# Shaping a nanobody against a Microbacterium DUF4352 protein

The target, a DUF4352 domain-containing protein from Microbacterium: MLVCAWFVSGATPDGERRLEDPFIVPAAVSTSVEGRNLGIEVTSLVLADRVSTGGWWAEGTFLVVELDAWAVRTESPAALSVANLVIGDDTYSASERPGDYDDDASLAGRGLFLEHPLAGAIVFELPADVATAHGTLRLALSGEVADSVIVVPVDFAGLEHRAEQALPDVAWANP

The starting nanobody: QVQLQESGGGLVQPGGSLRLSCAASGTIFSYLTLGWYRQAPGKERELVASILPSGNTNYAESVEGRFTISRDNVKNTLYLQMNSLKPEDTAMYYCRDSVYLSWGQGTQVTVSS

Predicted starting complex, target first:
Amino acid sequence: MLVCAWFVSGATPDGERRLEDPFIVPAAVSTSVEGRNLGIEVTSLVLADRVSTGGWWAEGTFLVVELDAWAVRTESPAALSVANLVIGDDTYSASERPGDYDDDASLAGRGLFLEHPLAGAIVFELPADVATAHGTLRLALSGEVADSVIVVPVDFAGLEHRAEQALPDVAWANP
Amino acid sequence: QVQLQESGGGLVQPGGSLRLSCAASGTIFSYLTLGWYRQAPGKERELVASILPSGNTNYAESVEGRFTISRDNVKNTLYLQMNSLKPEDTAMYYCRDSVYLSWGQGTQVTVSS
Repeated sequence: MLVCAWFVSGATPDGERRLEDPFIVPAAVSTSVEGRNLGIEVTSLVLADRVSTGGWWAEGTFLVVELDAWAVRTESPAALSVANLVIGDDTYSASERPGDYDDDASLAGRGLFLEHPLAGAIVFELPADVATAHGTLRLALSGEVADSVIVVPVDFAGLEHRAEQALPDVAWANP
Repeated sequence: QVQLQESGGGLVQPGGSLRLSCAASGTIFSYLTLGWYRQAPGKERELVASILPSGNTNYAESVEGRFTISRDNVKNTLYLQMNSLKPEDTAMYYCRDSVYLSWGQGTQVTVSS
């Protein structure tokens, strides 16, 4: 299901709070939405005690977000560079560790394409006490003043909690 | 953008009750993830309660069973009903929006005998 895009713009520093009047597009898990140039469908939210890709792994408290992402109007530029999770007064950026090990382990920062969704995961490294909190997942394209922010509310108590989660490779989503 | 204004604080005896209100101005109140935070002198700001757009609520253990967060999407107002107040609840109470990252100015709650 697609939600119509709203036209609101703002200038922001990279990956943090957007300055006044960001165009907010609300989304739920399993619902396709499109902002001005970013389209997404979050397909899974799980908590995990351990994440892995290839020979790399880490233990901690992780939110693993699986999603499809695409460009709506133009590929120049269309990188998924804003991936933040707000919990209370704290903002967590998407972890760079899986992608630093293997480019295909993370959708964060990835260039997106018109009409051809990429599927993959984004990982957030979180404090251990998150399990009863509420959060807001924020997704946006890099650096653009007139862009939109897609927001997904997160109820950590309602999430499946896995001992281990293998990170899927970035791949074309089934069209 | 969202502007938030708290009210309803005051002086109350232990065991008493207060209801805090947070009036929001903006275009999409029903989409906001909202919360109440408090800060006692010399302490860090802490979460008291939060509520998702769905209405799902979460509470700090120290207030669970005594405080109730709610929202009225018609009046664009967030509430905190505080019952069975204790001196430890004395703090400045703030309304918070996690979508636009906005804070209110705060309202003082003082619980003393």

The site spans target strands carrying Ile24 and Pro26, His134 to Arg138, and Val151 to Asp155, plus nearby loops. The nanobody meets it mainly through its binding loops, CDR1, CDR2 and CDR3. Numbering is sequential along each chain and follows no antibody scheme.

Every structure and change in binding here is predicted; nothing is measured. Each variant mutates the incumbent, the best nanobody so far.

## The CDR2 and CDR3 contacts

Leu52 in CDR2 rests against target His134 and Asp155, so what follows from mutating leucine 52 to tryptophan? Predicted affinity is far lower. The model finds no convincing placement for the nanobody, perhaps because the double ring is too large here.

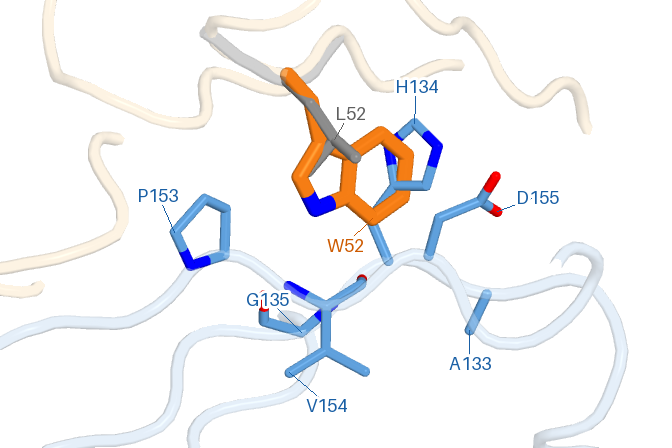
Leucine 52 (gray) to tryptophan (orange), overlaid on the earlier pose, with target residues including His134 and Asp155 in blue. Only one of the repeated predictions is pictured each time, with dashes for its possible hydrogen bonds; some don't hold up in repeat predictions, and the text doesn't count them.

What about tyrosine 100 to arginine, replacing a CDR3 ring that lies on target Ile24? The variant underperforms badly in silico. No reliable complex emerges; a charged group probably suits this nonpolar patch poorly.

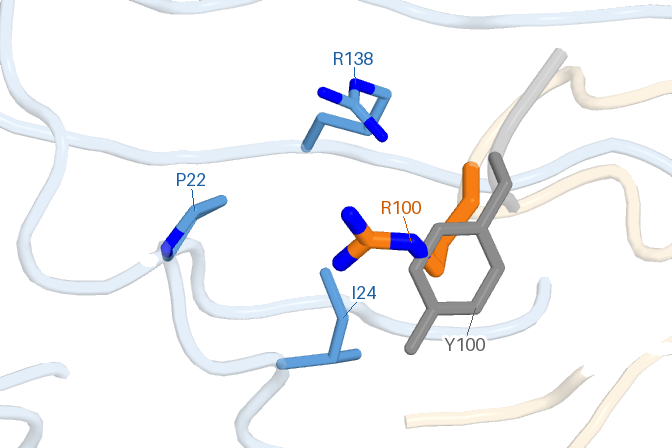
Tyrosine 100 to arginine, near target Pro22, Ile24 and Arg138.

Ile51 in CDR2 only grazes target His134, so how does isoleucine 51 to leucine fare? By the model, binding is much less likely. The pose is uncertain, and the contacts do not explain the loss.

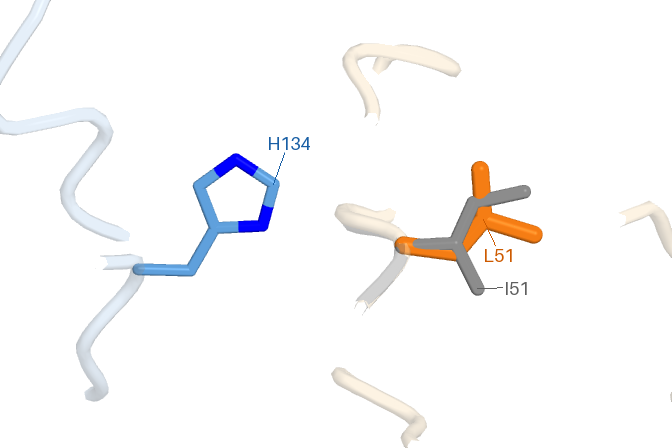
Isoleucine 51 to leucine, beside target His134.

In CDR2, Ser50 and Asn56 hydrogen-bond to target His134, Thr57 brushes it, and Asn58 leans on it while bonding to the target's Thr132 backbone. What comes of combining serine 50 to glutamine, asparagine 56 to arginine, threonine 57 to asparagine and asparagine 58 to histidine? Predicted affinity falls sharply. No dependable pose remains; the hydrogen bonds may be disrupted, but no single mutation can be blamed.

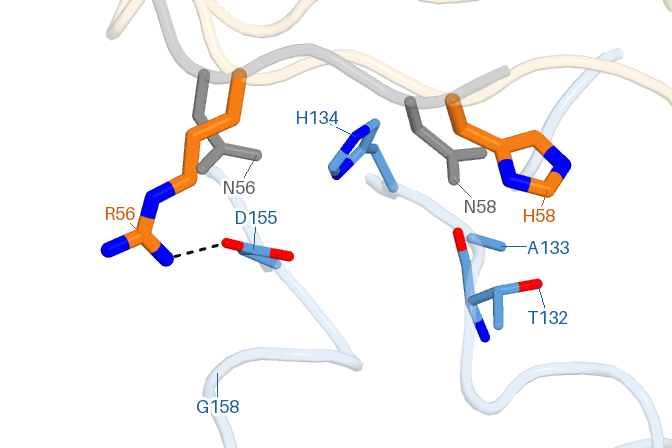
Asparagine 56 to arginine and asparagine 58 to histidine, near target Thr132, His134 and Asp155.

How does asparagine 56 to phenylalanine fare alone, replacing a hydrogen-bond partner of target His134? It greatly underperforms in silico. Its placement is unresolved, plausibly because the bulky ring cannot supply that polar contact.

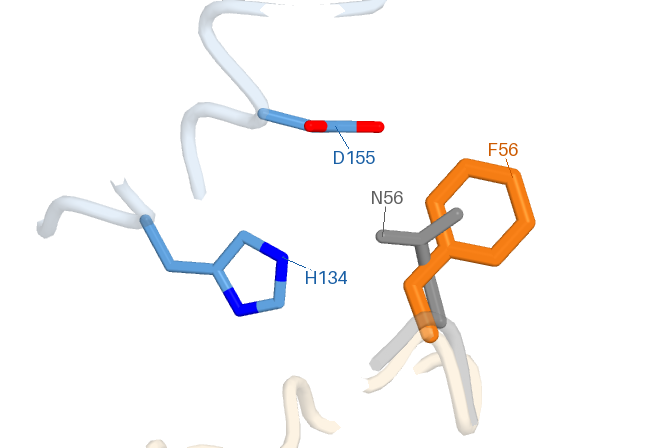
Asparagine 56 to phenylalanine, near target His134 and Asp155.

Val99 in CDR3 touches target Ile24 and hydrogen-bonds through its backbone to target Arg138. What does valine 99 to leucine do? The variant is far less likely to bind, by the model. It lacks a credible pose, which may reflect a need for valine's compact shape.

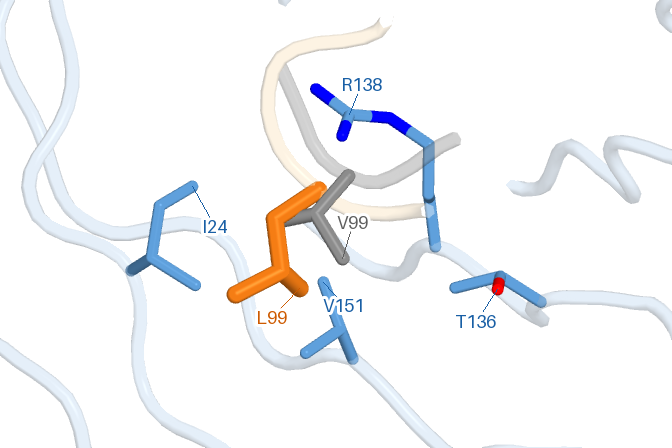
Valine 99 to leucine, near target Ile24, Arg138 and Val151.

## Around target His134 and Pro153

Thr33 in CDR1 just reaches target Thr136 and Pro153, so what follows from threonine 33 to leucine? The variant outperforms in silico and becomes the incumbent. Leu33 settles against target His134, probably filling space that threonine leaves open. Target Arg138 gains a bond to the binder's Ser98 backbone and contact with its Leu101. Meanwhile, binder Asn56, Val99 and Leu101 lose their respective links to target His134, Ile24 and Val86.

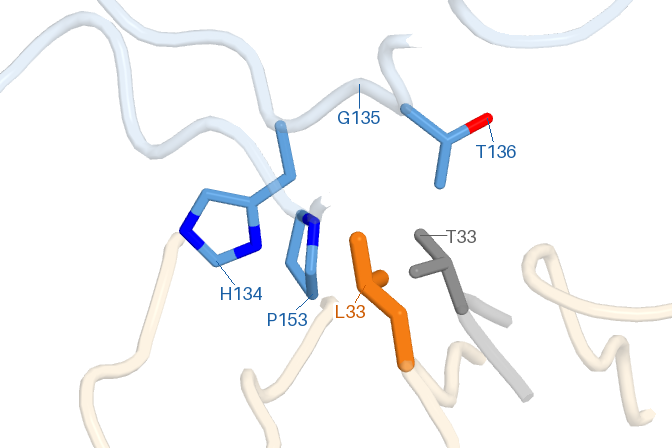
Threonine 33 to leucine, near target His134, Thr136 and Pro153.

With Leu33 in place, what about leucine 52 to histidine, at the contact with target His134 and Asp155? Predicted affinity is higher, and the mutation is kept. His52 retains both neighbors, adds target Pro153 and Val154, and hydrogen-bonds to the Pro153 backbone. A modest polar ring seems able to pack and bond at once.

Elsewhere, binder Leu33 reaches target Gly135, and binder Val99 and Tyr100 reach target Pro26. The binder's Ser50 and Asn58 stop packing against His134, and its Arg96 loses a bond to the target's Gly88 backbone.

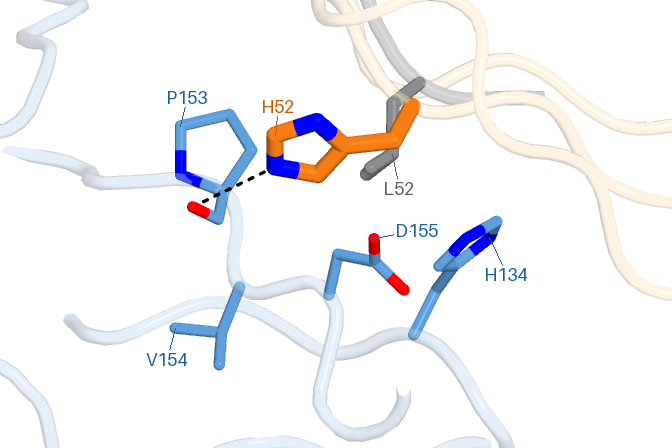
Leucine 52 to histidine, with target His134, Pro153, Val154 and Asp155.

Binder Ser50 still hydrogen-bonds to target His134, so what does serine 50 to tyrosine bring? Modelled affinity drops steeply. The nanobody cannot be placed reliably, suggesting too little room for the ring.

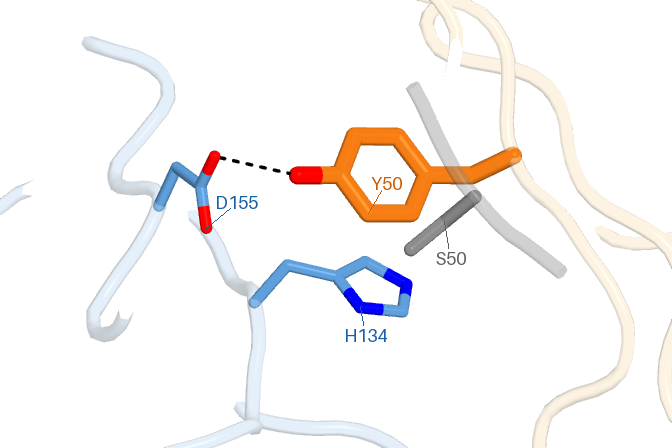
Serine 50 to tyrosine, near target His134 and Asp155.

Binder Leu33 now nestles against target His134, Gly135 and Pro153. How does leucine 33 to tyrosine compare? It underperforms by a wide margin in silico. No clear pose forms, possibly because tyrosine overfills the space.

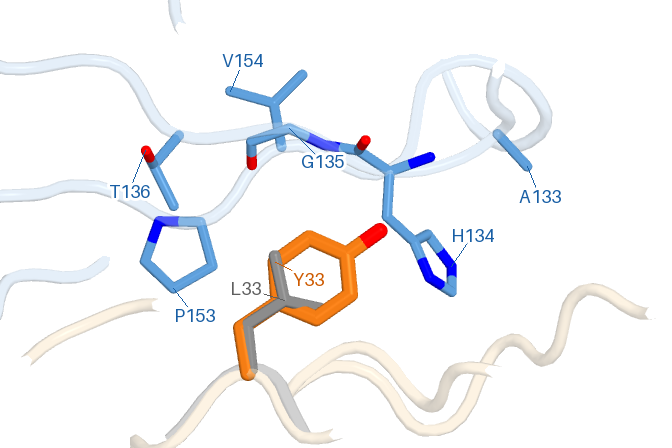
Leucine 33 to tyrosine, overlaid on the earlier pose near target His134, Gly135 and Pro153.

And leucine 33 to alanine, facing those same residues? The model makes binding much less likely. The complex is again uncertain; a methyl group is probably too short to replace leucine's packing.

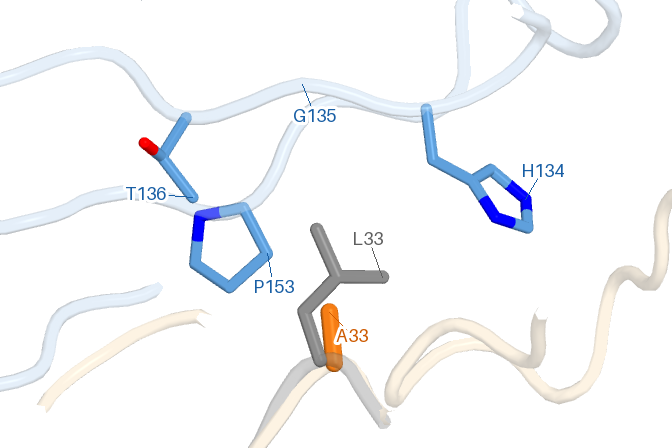
Leucine 33 to alanine, overlaid on the earlier pose near target His134, Gly135 and Pro153.

## Along the target from Ala133 to Arg138

Ser98 in CDR3 bonds through its backbone to target Arg138, so what comes of serine 98 to aspartate? Predicted affinity is about the same, and the incumbent stays. The bond persists, presumably because it does not depend on the side chain.

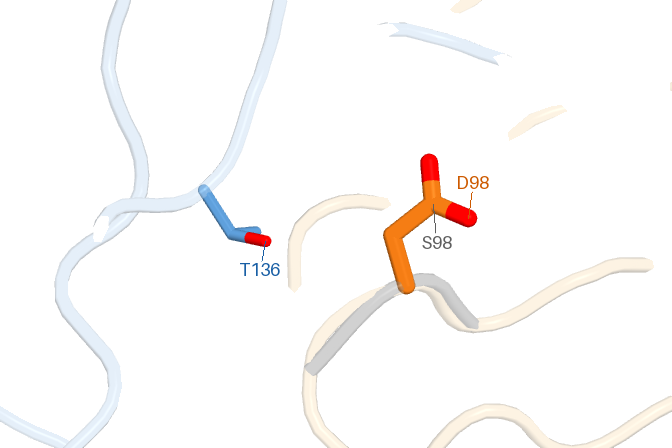
Serine 98 to aspartate, near target Thr136.

What does leucine 33 to histidine do at CDR1's contact with target His134, Gly135 and Pro153? Computed affinity is much lower. There is no trustworthy pose. Taken with threonine, tyrosine and alanine, this suggests a preference for a medium-sized aliphatic side chain.

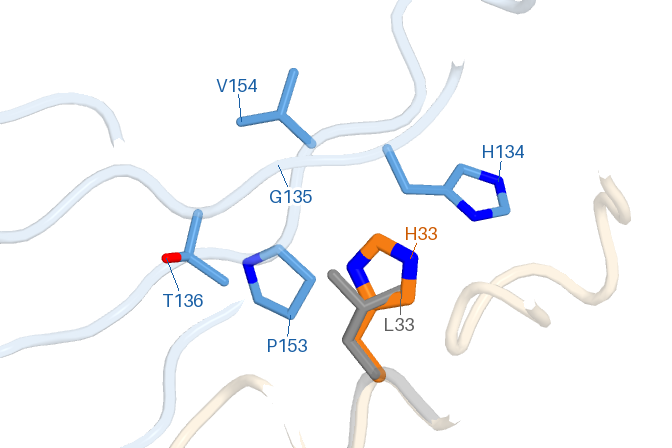
Leucine 33 to histidine, overlaid on the earlier pose near target His134, Gly135 and Pro153.

In the incumbent, CDR1's Tyr31 lies on target Pro26, Asn56 now bonds to target Asp155, Asn58 skims target Ala133 and His134, and Ser98 keeps its backbone bond to target Arg138. What happens with tyrosine 31 to valine, asparagine 56 to serine, asparagine 58 to tyrosine and serine 98 to aspartate together? The combination outperforms in silico, and all four carry forward.

Val31 and Asp98 preserve the old contacts. Ser56 bonds to Asp155 and adds a backbone hydrogen bond with His134, while Tyr58 rests on Ala133. The new CDR2 contacts may explain the gain, since Asp98 alone changes little, but no single mutation can be credited.

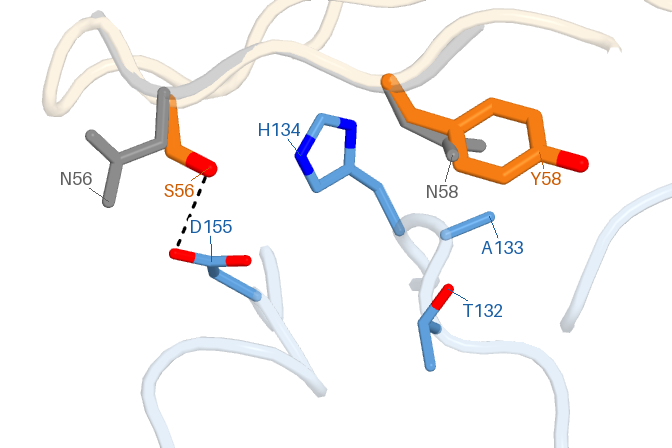
Asparagine 58 to tyrosine and asparagine 56 to serine near target Ala133, His134 and Asp155, with the old binder overlaid on the new pose.

Given those bonds to target His134 and Asp155, how does serine 56 to leucine fare? It is far less likely to bind, by the model. Leu56 touches Asp155 but makes neither bond, the nanobody shifts, and binder His52 loses its packing against His134. As with phenylalanine, a greasy side chain seems ill suited to this polar spot.

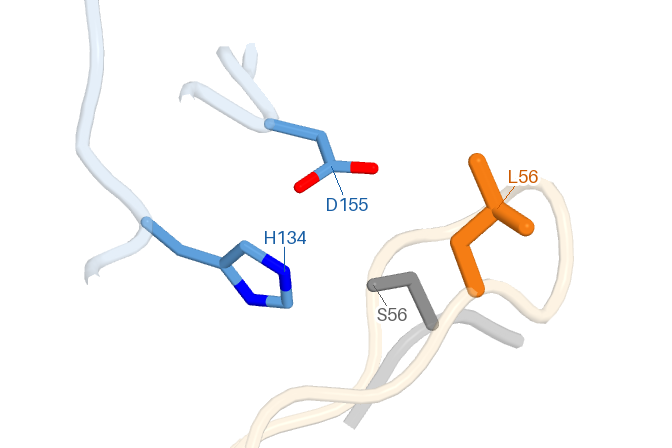
Serine 56 to leucine, beside target His134 and Asp155.

## The surface beneath CDR3

Binder Leu101 lies against target Arg138, so what follows from leucine 101 to lysine? The variant roughly ties in silico, and leucine stays. Lys101 keeps the contact while bringing two positive charges close; packing by its long carbon chain may offset the repulsion.

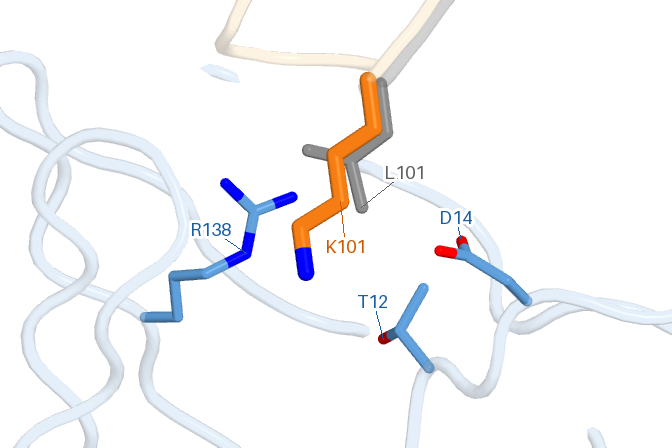
Leucine 101 to lysine, near target Thr12, Asp14 and Arg138.

What about tyrosine 100 to methionine, now that the ring covers target Ile24 and Pro26? Predicted affinity is lower. Met100 holds only Ile24 and the pose moves, although binder Ser56 gains a bond to target His134. A broad ring probably bridges the patch better than a flexible chain.

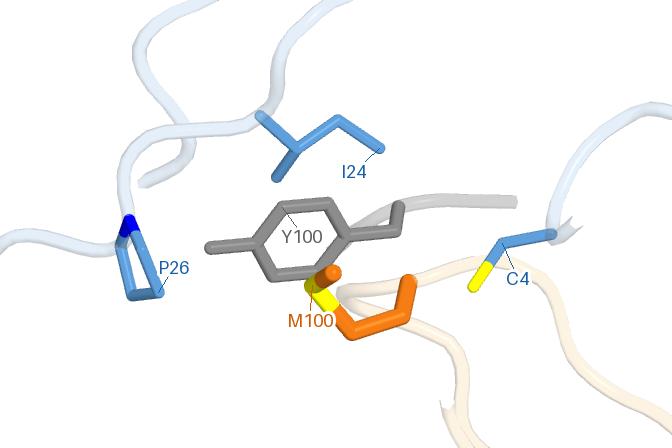
Tyrosine 100 to methionine, near target Cys4, Ile24 and Pro26.

Binder Val99 now touches target Pro26 and Val151, with its backbone bonded to target Arg138. What does valine 99 to phenylalanine bring? It underperforms heavily in silico. Phe99 keeps those contacts and adds target Ile24 and Pro153. Binder Ser56 gains a bond to target His134, and binder Arg96 bonds to the target's Gly88 backbone and forms a salt bridge with its Asp89. However, binder Tyr100 loses Pro26. The contacts hardly explain so large a loss, though crowding would fit both this result and leucine's.

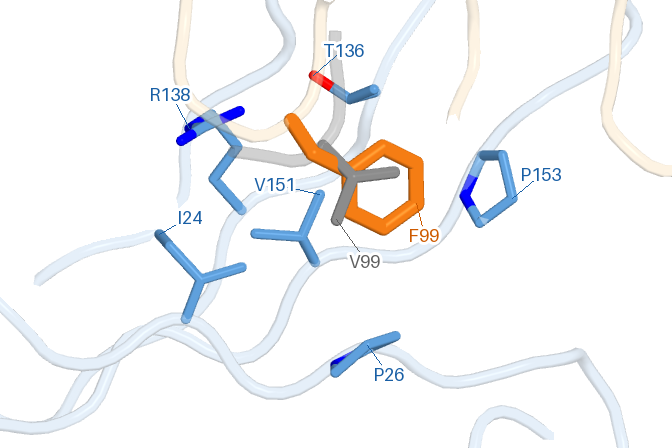
Valine 99 to phenylalanine, among target Ile24, Pro26, Arg138, Val151 and Pro153.

## The whole interface

The best design carries Val31, Leu33, His52, Ser56, Tyr58 and Asp98. Its interface is modelled with confidence, and its predicted affinity is far higher than the starting nanobody's.

Its sequence: QVQLQESGGGLVQPGGSLRLSCAASGTIFSVLLLGWYRQAPGKERELVASIHPSGSTYYAESVEGRFTISRDNVKNTLYLQMNSLKPEDTAMYYCRDDVYLSWGQGTQVTVSS

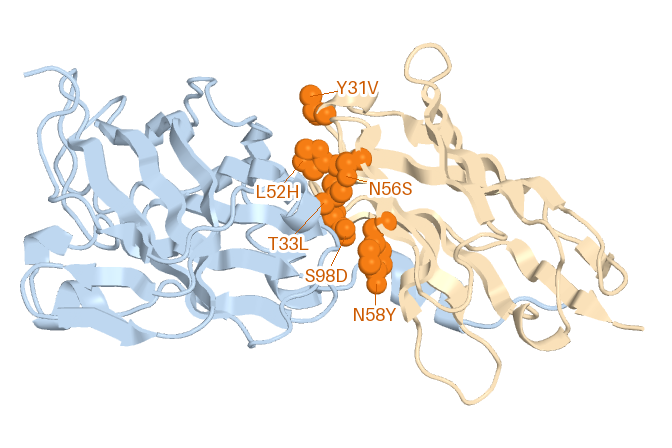
The final complex, with the target pale blue, the binder pale orange and the mutated side chains as orange spheres.

Around target His134, Pro153 and Asp155, the predictions favor a medium aliphatic residue at binder position 33, a compact hydrogen-bonding ring at 52, and small polar residues at 50 and 56, with Ile51 retained. Over target Ile24, Pro26 and Val151, they favor compact Val99 beside aromatic Tyr100, while the CDR3 backbone bonds to target Arg138. Binder positions 98 and 101 tolerate the charged replacements tried.

The predictions argue against extra bulk at 50, 52 and 99, large nonpolar residues at 56, rings or alanine at 33, and flexible chains at 100. They favor side chains matched to the space and polarity available, and added contacts alone are no assurance of a better design.